# Mutating a nanobody against a Bacteroidota sorting domain

The starting design was a 117-residue nanobody (VHH), modelled with all three of its CDR loops and part of its framework against a T9SS type A sorting domain-containing protein from Bacteroidota. Every structure and outcome here was computed, and none was measured.

Target: MSDPTTVTQTGIKDDNVAASSVIDEEVSFEIAAYPNPVDGILNVSVRGIEEVDAALYIMDLSGKLISIQEMKTTAVTVDMSSYASGTYMIRYKDVQGRTGSLKITRK

Starting design: EVQLVESGGGLVQPGGSLRLSCAASGGTSRTSAMGWFRQAPGKEREFVAAIGWLIGLTAYADSVKGRFTISADNSKNTAYLQMNSLKPEDTAVYYCAKFENGNYIDWGQGTLVTVSS

Structure prediction before any mutation:
């Protein structure tokens, strides 16, 4: 009997390119975002978790929180059309404490 | 209407500690956060820290990482900023703000923190 809560994120908080995967193989856990670079709508998806209940935190490089977006499905869109050009961190955290980070360039 | 009330400011010596509180009224959502900003005389307001209301992910400005800790008590709609190892350059009026739908939309009146020997 598998339990998604037994999947552990190894604490990777840095950018791991648009498609990253957690190597904890009890359940493969992957967060990806595209396109990167982005000039409008960013697609964010999660694999390895069937019941997603999370938030996406978008931060600039200084650590300032820019946006929070709820994620209750395995795929959502983030509208970045009003964002200034630059590099942003997208941090995922769900109610079970799983986390992931992606580095996104807004062109 | 959301009302934000800061407390905990004061005068403290370098190396000292203070704990700021920010009580909010009104509802919260899973995309809400509470943040702290500060403004020193003659400077623009700068981000200090923020915490997501329900999921609890934290963010910090580089200048305060390792010294300041933000936390929240959702049952009291209150966020806290524990400030340790305070330096004179931390002197500022500290404002809490409610983050909602991509914006810091409600601001407190500010509480003065003075770090001076």
């Amino acid at each position: 009997m598998s339990d998604p809560t037994t999947v552990t994120q190894t604490g990777i908080k840095d950018d791991n390119v648009a498609a990253s995967s957690v190597i904890d193989e009890e359940v493969s856990f992957e967060i990806a975002a595209y396109p990167n670079p982005v000039d409008g709508i960013l697609n964010v998806s999660v694999r390895g978790i069937e019941e997603v209940d999370a938030a996406l935190y978008i931060m600039d490089l200084s650590g300032k929180l820019i946006s929070i977006q709820e994620m209750k499905t395995t795929a959502v869109t983030v509208d970045m059309s009003s964002y200034a050009s630059g590099t942003y961190m997208i941090r995922y955290k769900d109610v079970q404490g799983r986390t992931g980070s992606l580095k996104i360039t807004r062109k | 209407e959301v009302q934000l009330v800061e407390s905990g400011g004061g005068l403290v010596q370098p190396g000292g500690s203070l704990r700021l509180s920010c009580a909010a009224s009104g509802g919260t959502s899973r995309t809400s956060a509470m943040g702290w900003f500060r403004q020193a005389p003659g400077k623009e307001r700068e981000f200090v820290a923020a915490i997501g209301w329900l999921i609890g992910l934290t963010a910090y400005a580089d200048s305060v990482k390792g010294r300041f800790t933000i936390s929240a008590d959702n049952s009291k709609n209150t966020a806290y900023l524990q400030m340790n190892s305070l330096k004179p350059e931390d002197t500022a009026v500290y404002y809490c703000a409610k983050f909602e739908n991509g914006n810091y939309i409600d601001w407190g009146q500010g509480t003065l923190v003075t770090v001076s020997s």

Residues are numbered sequentially along each chain, not by an antibody scheme. In CDR1, Arg30 formed salt bridges with target Asp53 and Glu70, and Thr31 touched target Ile68. CDR2 lay across the strands bearing target Ala54, Ala55, Tyr57, Met59, Arg91 and Lys93. In CDR3, Phe99 covered target Leu65 to Ile68, while Tyr104 joined framework Phe37 and Phe47 around target Lys64.

Each round mutated the binder and compared the result with the parent, the best design up to then.

## Round 1: position 104

Mutating tyrosine 104 to isoleucine had a negative predicted effect. The tyrosine had rested against target Lys64 and hydrogen-bonded to the backbone of target Leu65, a bond that an isoleucine side chain cannot make. The variant could not be placed reliably and was dropped.

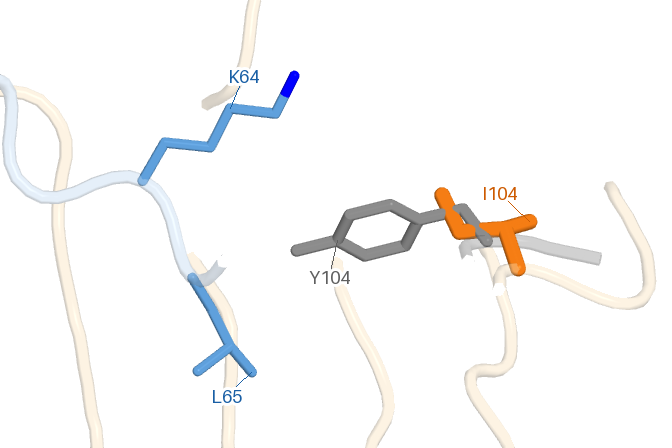
Tyrosine 104 to isoleucine, overlaid on the parent's pose near target Lys64 and Leu65, with the old side chain gray, the new one orange and target residues blue. Each close-up shows one of several predicted models, with close polar atoms joined by dashes; a bond that most other predictions lack is treated as absent in the text.

## Round 2: position 55

With isoleucine 55 changed to leucine, the design was predicted to bind better. This CDR2 residue kept its contacts with target Ala54, Ala55 and Lys93, and added contact with Val95 and a backbone hydrogen bond to Lys93. Leucine branches farther from the backbone, which may have improved the fit. The variant became the parent.

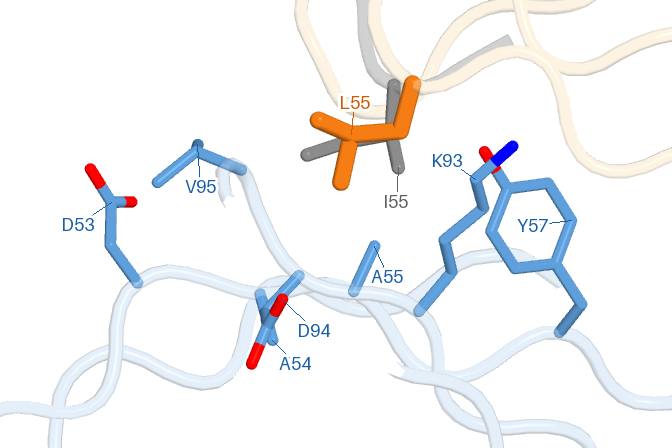
Isoleucine 55 to leucine, with target Ala54, Ala55, Lys93 and Val95.

## Round 3: positions 59 and 102

Alanine 59 to lysine, together with glycine 102 to methionine, was predicted to bind far worse. Ala59 in CDR2 had sat against target Met59, and Gly102 in CDR3 had only grazed target Ile66. No dependable pose remained. Either larger side chain might have crowded the interface, and both were discarded.

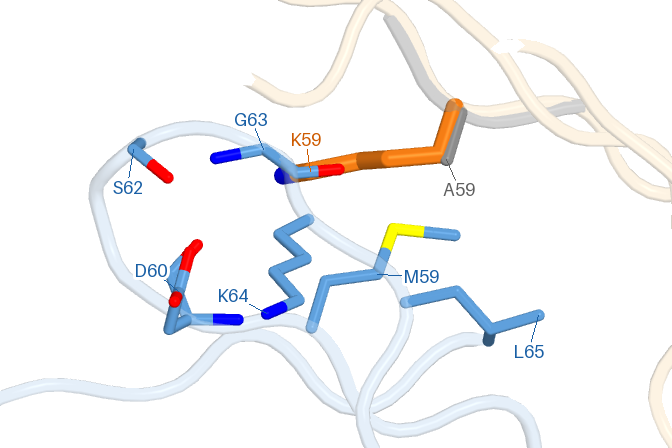
Alanine 59 to lysine, overlaid on the parent's pose near target Met59 and Leu65.

## Round 4: position 55

The predicted effect of leucine 55 to valine was negative. Valine kept the bond to target Lys93 and touched Asp94 and Val95, but lost Ala54 and Ala55, probably through its shorter reach. Binder Tyr104 also left target Lys64. New backbone hydrogen bonds to target Tyr57 and Ser62 did not compensate, so leucine stayed.

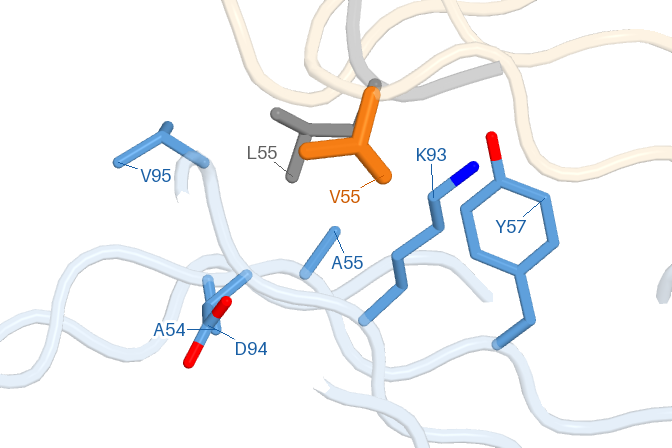
Leucine 55 to valine, with target Ala54, Ala55, Lys93 and Val95.

## Round 5: positions 55 and 99

Combining leucine 55 to glycine with phenylalanine 99 to tyrosine gave a design predicted to bind far worse. One mutation removed the side chain touching target Ala54, Ala55, Lys93 and Val95; the other added a hydroxyl to the ring covering target Leu65 to Ile68. The pose became uncertain, and this round alone could not separate their effects. Neither was kept.

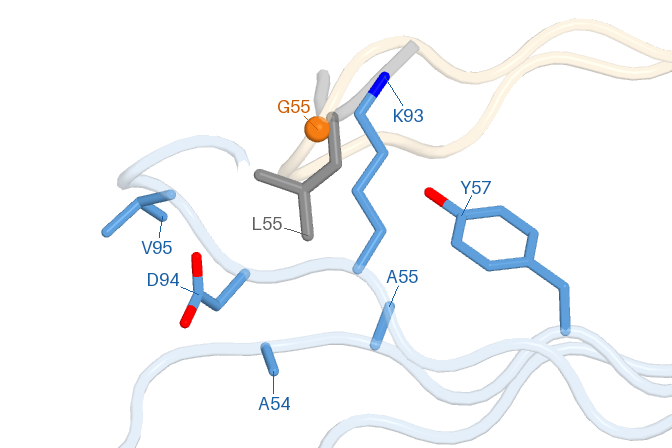
Leucine 55 to glycine, with target Ala54, Ala55, Lys93 and Val95.

## Round 6: position 99

Phenylalanine 99 to tyrosine alone had a strongly negative predicted effect. No reliable pose emerged, so this mutation was sufficient to produce a loss like that in round 5. The largely nonpolar patch of target Leu65, Ile66, Ser67 and Ile68 may offer a hydroxyl neither room nor a partner. Phenylalanine was retained.

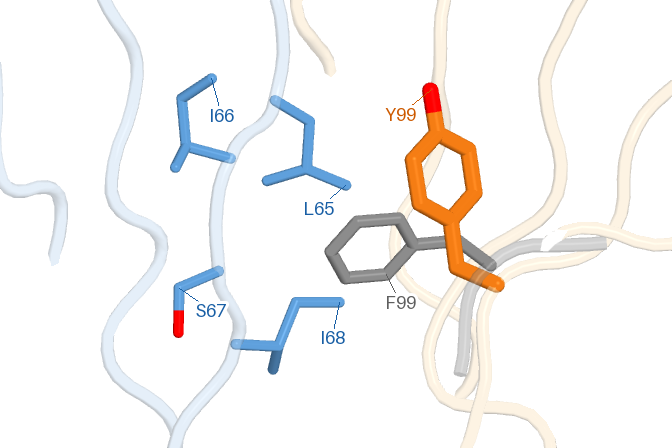
Phenylalanine 99 to tyrosine, overlaid on the parent's pose beside target Leu65 to Ile68.

## Round 7: position 30

After arginine 30 was mutated to phenylalanine, the design was predicted to bind far worse. In the parent, the arginine formed a salt bridge with target Asp53 and lay against Glu70, though near the like-charged Lys72. An uncharged ring probably suited these acidic residues poorly. The variant had no clear pose and was set aside.

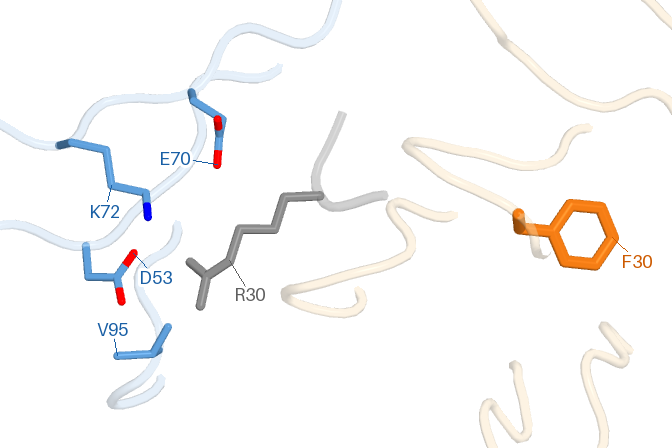
Arginine 30 to phenylalanine, overlaid on the parent's pose near target Asp53, Glu70 and Lys72.

## Round 8: position 55

On its own, leucine 55 to glycine was predicted to bind worse. The backbone bond to target Lys93 survived, but the leucine's packing vanished, and binder Tyr104 lost its hold on target Lys64 and Leu65. Binder Leu54 gained contacts with target Ala54 and Tyr57 without making up the difference. The side chain at 55 apparently mattered beyond the backbone bond, and leucine remained.

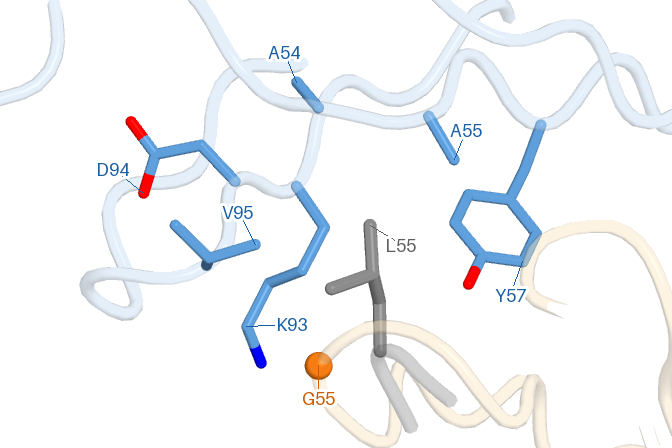
Leucine 55 to glycine, with target Ala54, Ala55, Lys93 and Val95.

## Round 9: position 58

Threonine 58 to serine left predicted binding essentially unchanged. Both versions of this CDR2 residue hydrogen-bonded to target Arg91 through the backbone, so threonine's extra methyl group seemed to contribute little. The parent was kept.

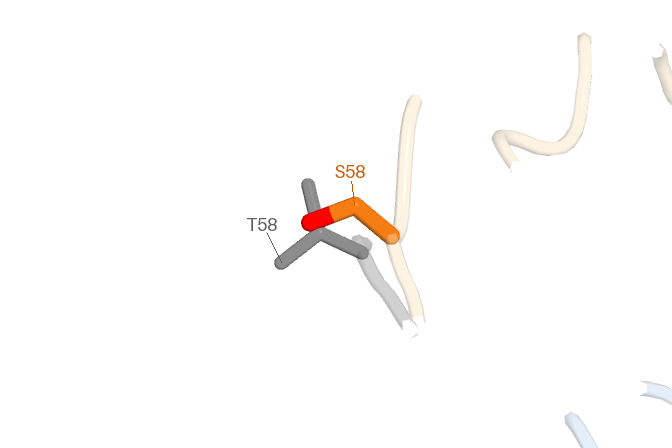
Threonine 58 to serine, with no target residue close enough to be drawn.

## Round 10: position 59

Alanine 59 to aspartate was predicted to bind far worse. A methyl group lying against target Met59 gave way to a carboxylate, which is costly to bury beside nonpolar atoms. Charge or added bulk could explain why no convincing pose was found. Alanine stayed.

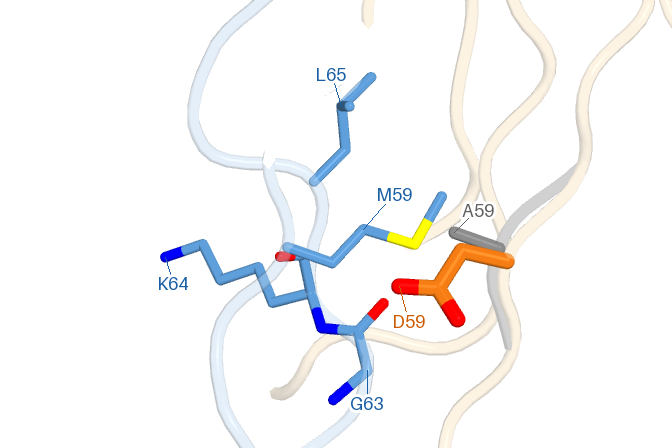
Alanine 59 to aspartate, overlaid on the parent's pose near target Met59 and Leu65.

## Round 11: position 104

For tyrosine 104 to glycine, the predicted effect was strongly negative. Glycine removed both the ring beside target Lys64 and the hydroxyl able to reach the Leu65 backbone, and may also have loosened CDR3. The variant lacked a trustworthy pose and was dropped.

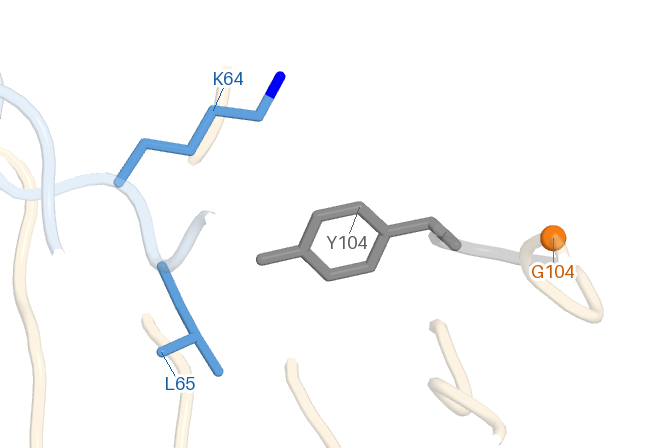
Tyrosine 104 to glycine, overlaid on the parent's pose near target Lys64 and Leu65.

## Round 12: position 102

Changing glycine 102 to tyrosine gave a design predicted to bind far worse. The glycine had only brushed target Ile66, but slight contact does not guarantee room for a large ring. Crowding was a plausible cause, although the variant gave no firm pose to confirm it. The parent stood.

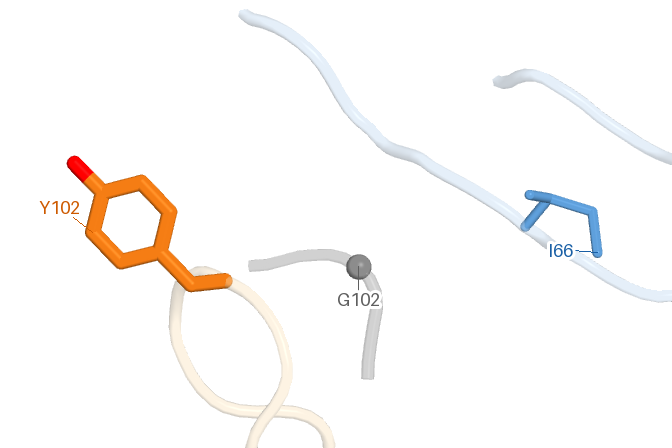
Glycine 102 to tyrosine, overlaid on the parent's pose near target Ile66.

## Round 13: position 99

The predicted effect of phenylalanine 99 to glutamine was strongly negative. A flexible amide replaced the flat ring over target Leu65 to Ile68, and the pose became unreliable. Together with the tyrosine result, this suggested that the patch preferred a wholly nonpolar partner. The mutation was discarded.

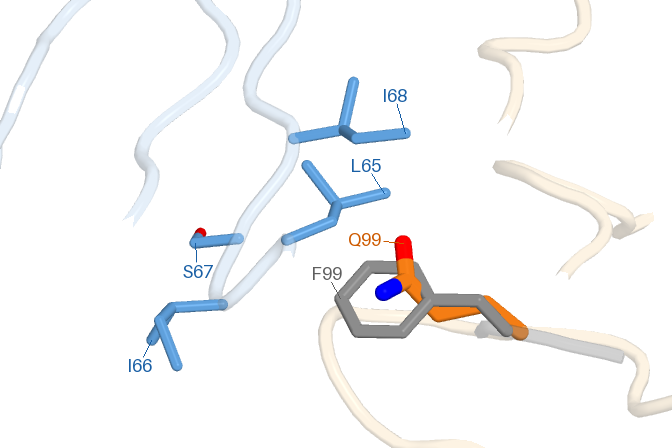
Phenylalanine 99 to glutamine, overlaid on the parent's pose beside target Leu65 to Ile68.

## Round 14: position 30

Arginine 30 to glutamine was predicted to bind far worse. Glutamine can donate hydrogen bonds, but it is shorter and cannot form a salt bridge with target Asp53 or Glu70. As with phenylalanine, no clear pose emerged, pointing to a need for charge or reach rather than polarity alone. Arginine remained.

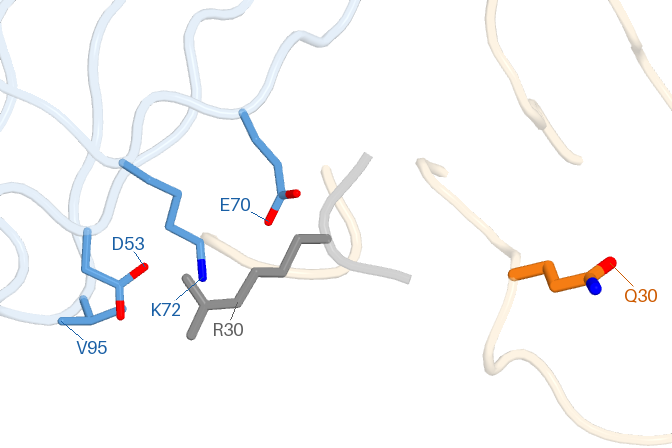
Arginine 30 to glutamine, overlaid on the parent's pose near target Asp53, Glu70 and Lys72.

## Round 15: position 31

Mutating threonine 31 to isoleucine had a strongly negative predicted effect. The threonine had nestled against target Ile68, Gln69 and Glu70. Isoleucine is larger and lacks the hydroxyl, and either difference might have disturbed this partly polar spot. The variant could not be placed with any certainty and was not kept.

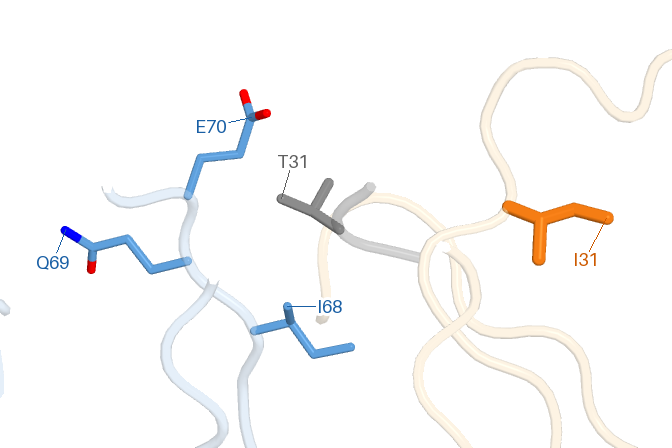
Threonine 31 to isoleucine, overlaid on the parent's pose beside target Ile68, Gln69 and Glu70.

## Round 16: position 57

With leucine 57 changed to isoleucine, the design was predicted to bind better. This CDR2 residue still touched target Tyr57 and Lys93, though no longer Arg91. Binder Gly52 and Leu54 gained backbone hydrogen bonds to target Tyr57, and Leu54 reached target Ile68, while binder Arg30 lost its salt bridge with target Asp53. Branching near the backbone may have reseated CDR2 more favorably. The variant became the parent.

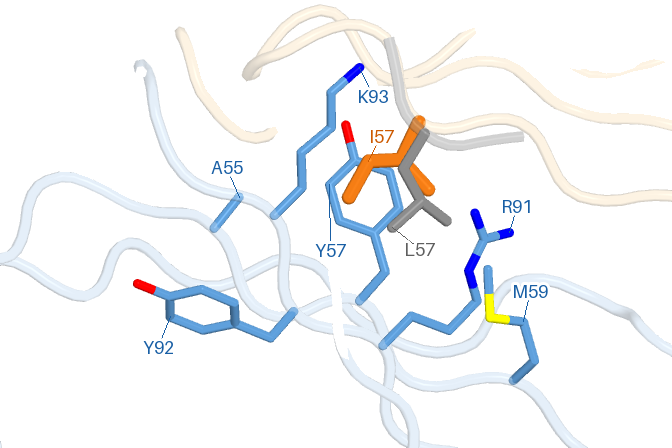
Leucine 57 to isoleucine, with target Tyr57, Arg91 and Lys93.

## Round 17: position 102

The predicted effect of glycine 102 to asparagine was positive. Where glycine had scarcely met target Ile66, asparagine lay against Ser67 and hydrogen-bonded to it and to the Ile68 backbone. A compact amide apparently found polar partners along this strand without the bulk of tyrosine. This design was carried forward.

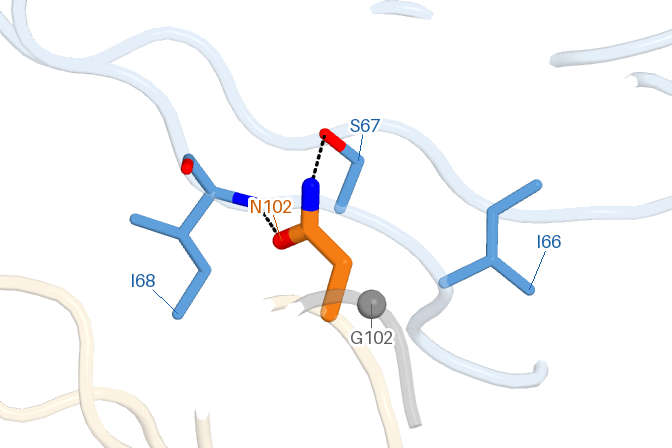
Glycine 102 to asparagine, with target Ile66, Ser67 and Ile68.

## Round 18: positions 32 and 56

Serine 32 to glycine, together with glycine 56 to aspartate, was predicted to bind better. Position 32 in CDR1 only grazed target Ile68 before and after, and position 56 in CDR2 traded a faint contact with target Tyr57 for one with Lys93. These contacts did not explain the gain, and neither mutation was tested alone.

The loops may have resettled, since binder Thr31 gained contact with target Gln69, and binder Ile57 with target Leu65 and Ile68. Meanwhile, binder Thr58 lost its bond to target Arg91, and binder Phe99 left target Leu65. Both mutations entered the parent.

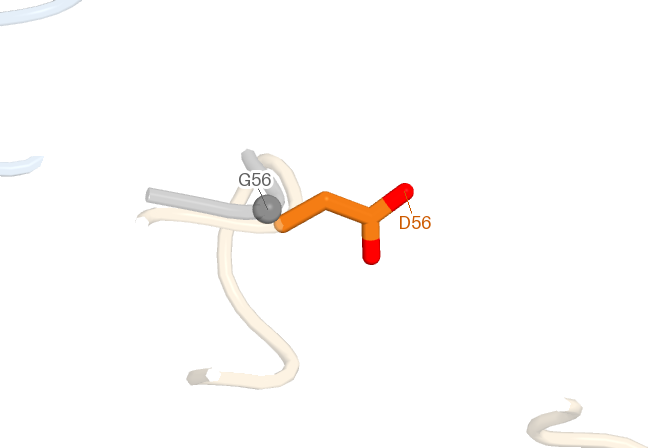
Glycine 56 to aspartate, with no target residue close enough to be drawn.

## Round 19: position 104

Tyrosine 104 to leucine gave a design predicted to bind far worse. Leucine offered nonpolar bulk for target Lys64 but no side-chain hydrogen bond to the Leu65 backbone, and no dependable pose resulted. Like isoleucine and glycine, it lacked both ring and hydroxyl, so their contributions could not be separated. Tyrosine stayed.

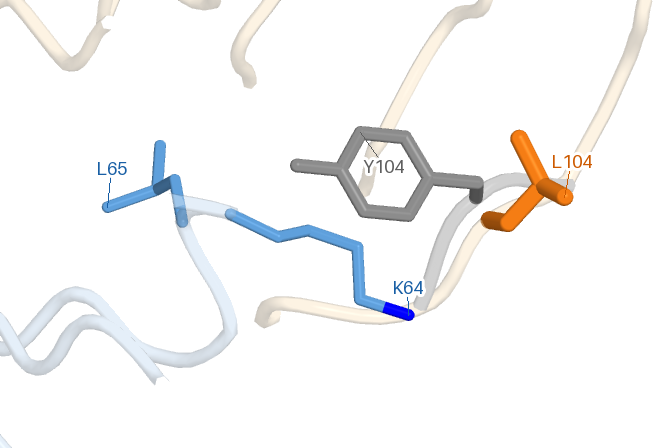
Tyrosine 104 to leucine, overlaid on the parent's pose near target Lys64 and Leu65.

## The resulting design

The best design came from round 18 and carried Gly32, Leu55, Asp56, Ile57 and Asn102. It was predicted to bind far better than the starting design, and its interface was modelled with confidence.

Final design: EVQLVESGGGLVQPGGSLRLSCAASGGTSRTGAMGWFRQAPGKEREFVAAIGWLLDITAYADSVKGRFTISADNSKNTAYLQMNSLKPEDTAVYYCAKFENNNYIDWGQGTLVTVSS

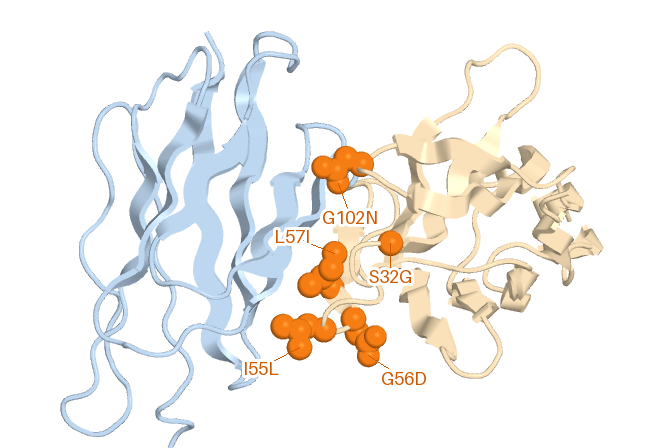
The final complex, with the target pale blue, the binder pale orange and side chains that differ from the start as orange spheres.

## What this target wants from a binder

Along the target's stretch from Lys64 to Ile68, the predictions favored three CDR3 residues: tyrosine at 104 to meet Lys64 and the Leu65 backbone, phenylalanine at 99 to cover Ile66 to Ile68, and asparagine at 102 to hydrogen-bond with Ser67 and Ile68. Framework Phe37 and Phe47 also flanked target Lys64, but were never varied.

In CDR2, shape mattered among similar nonpolar side chains. The predictions favored leucine at 55 against target Ala54 and Lys93 to Val95, isoleucine at 57 against target Tyr57, Leu65, Ile68 and Lys93, and a small alanine at 59 against target Met59. In CDR1, they favored arginine at 30, finally paired with target Glu70, and threonine at 31. Binder Gly32 and Asp56 were supported only as a pair, and position 58 accepted serine or threonine.

The predictions weighed against uncharged replacements at 30, isoleucine at 31, shorter side chains at 55, aspartate at 59, polar groups at 99, a bulky ring at 102, and giving up the tyrosine at 104.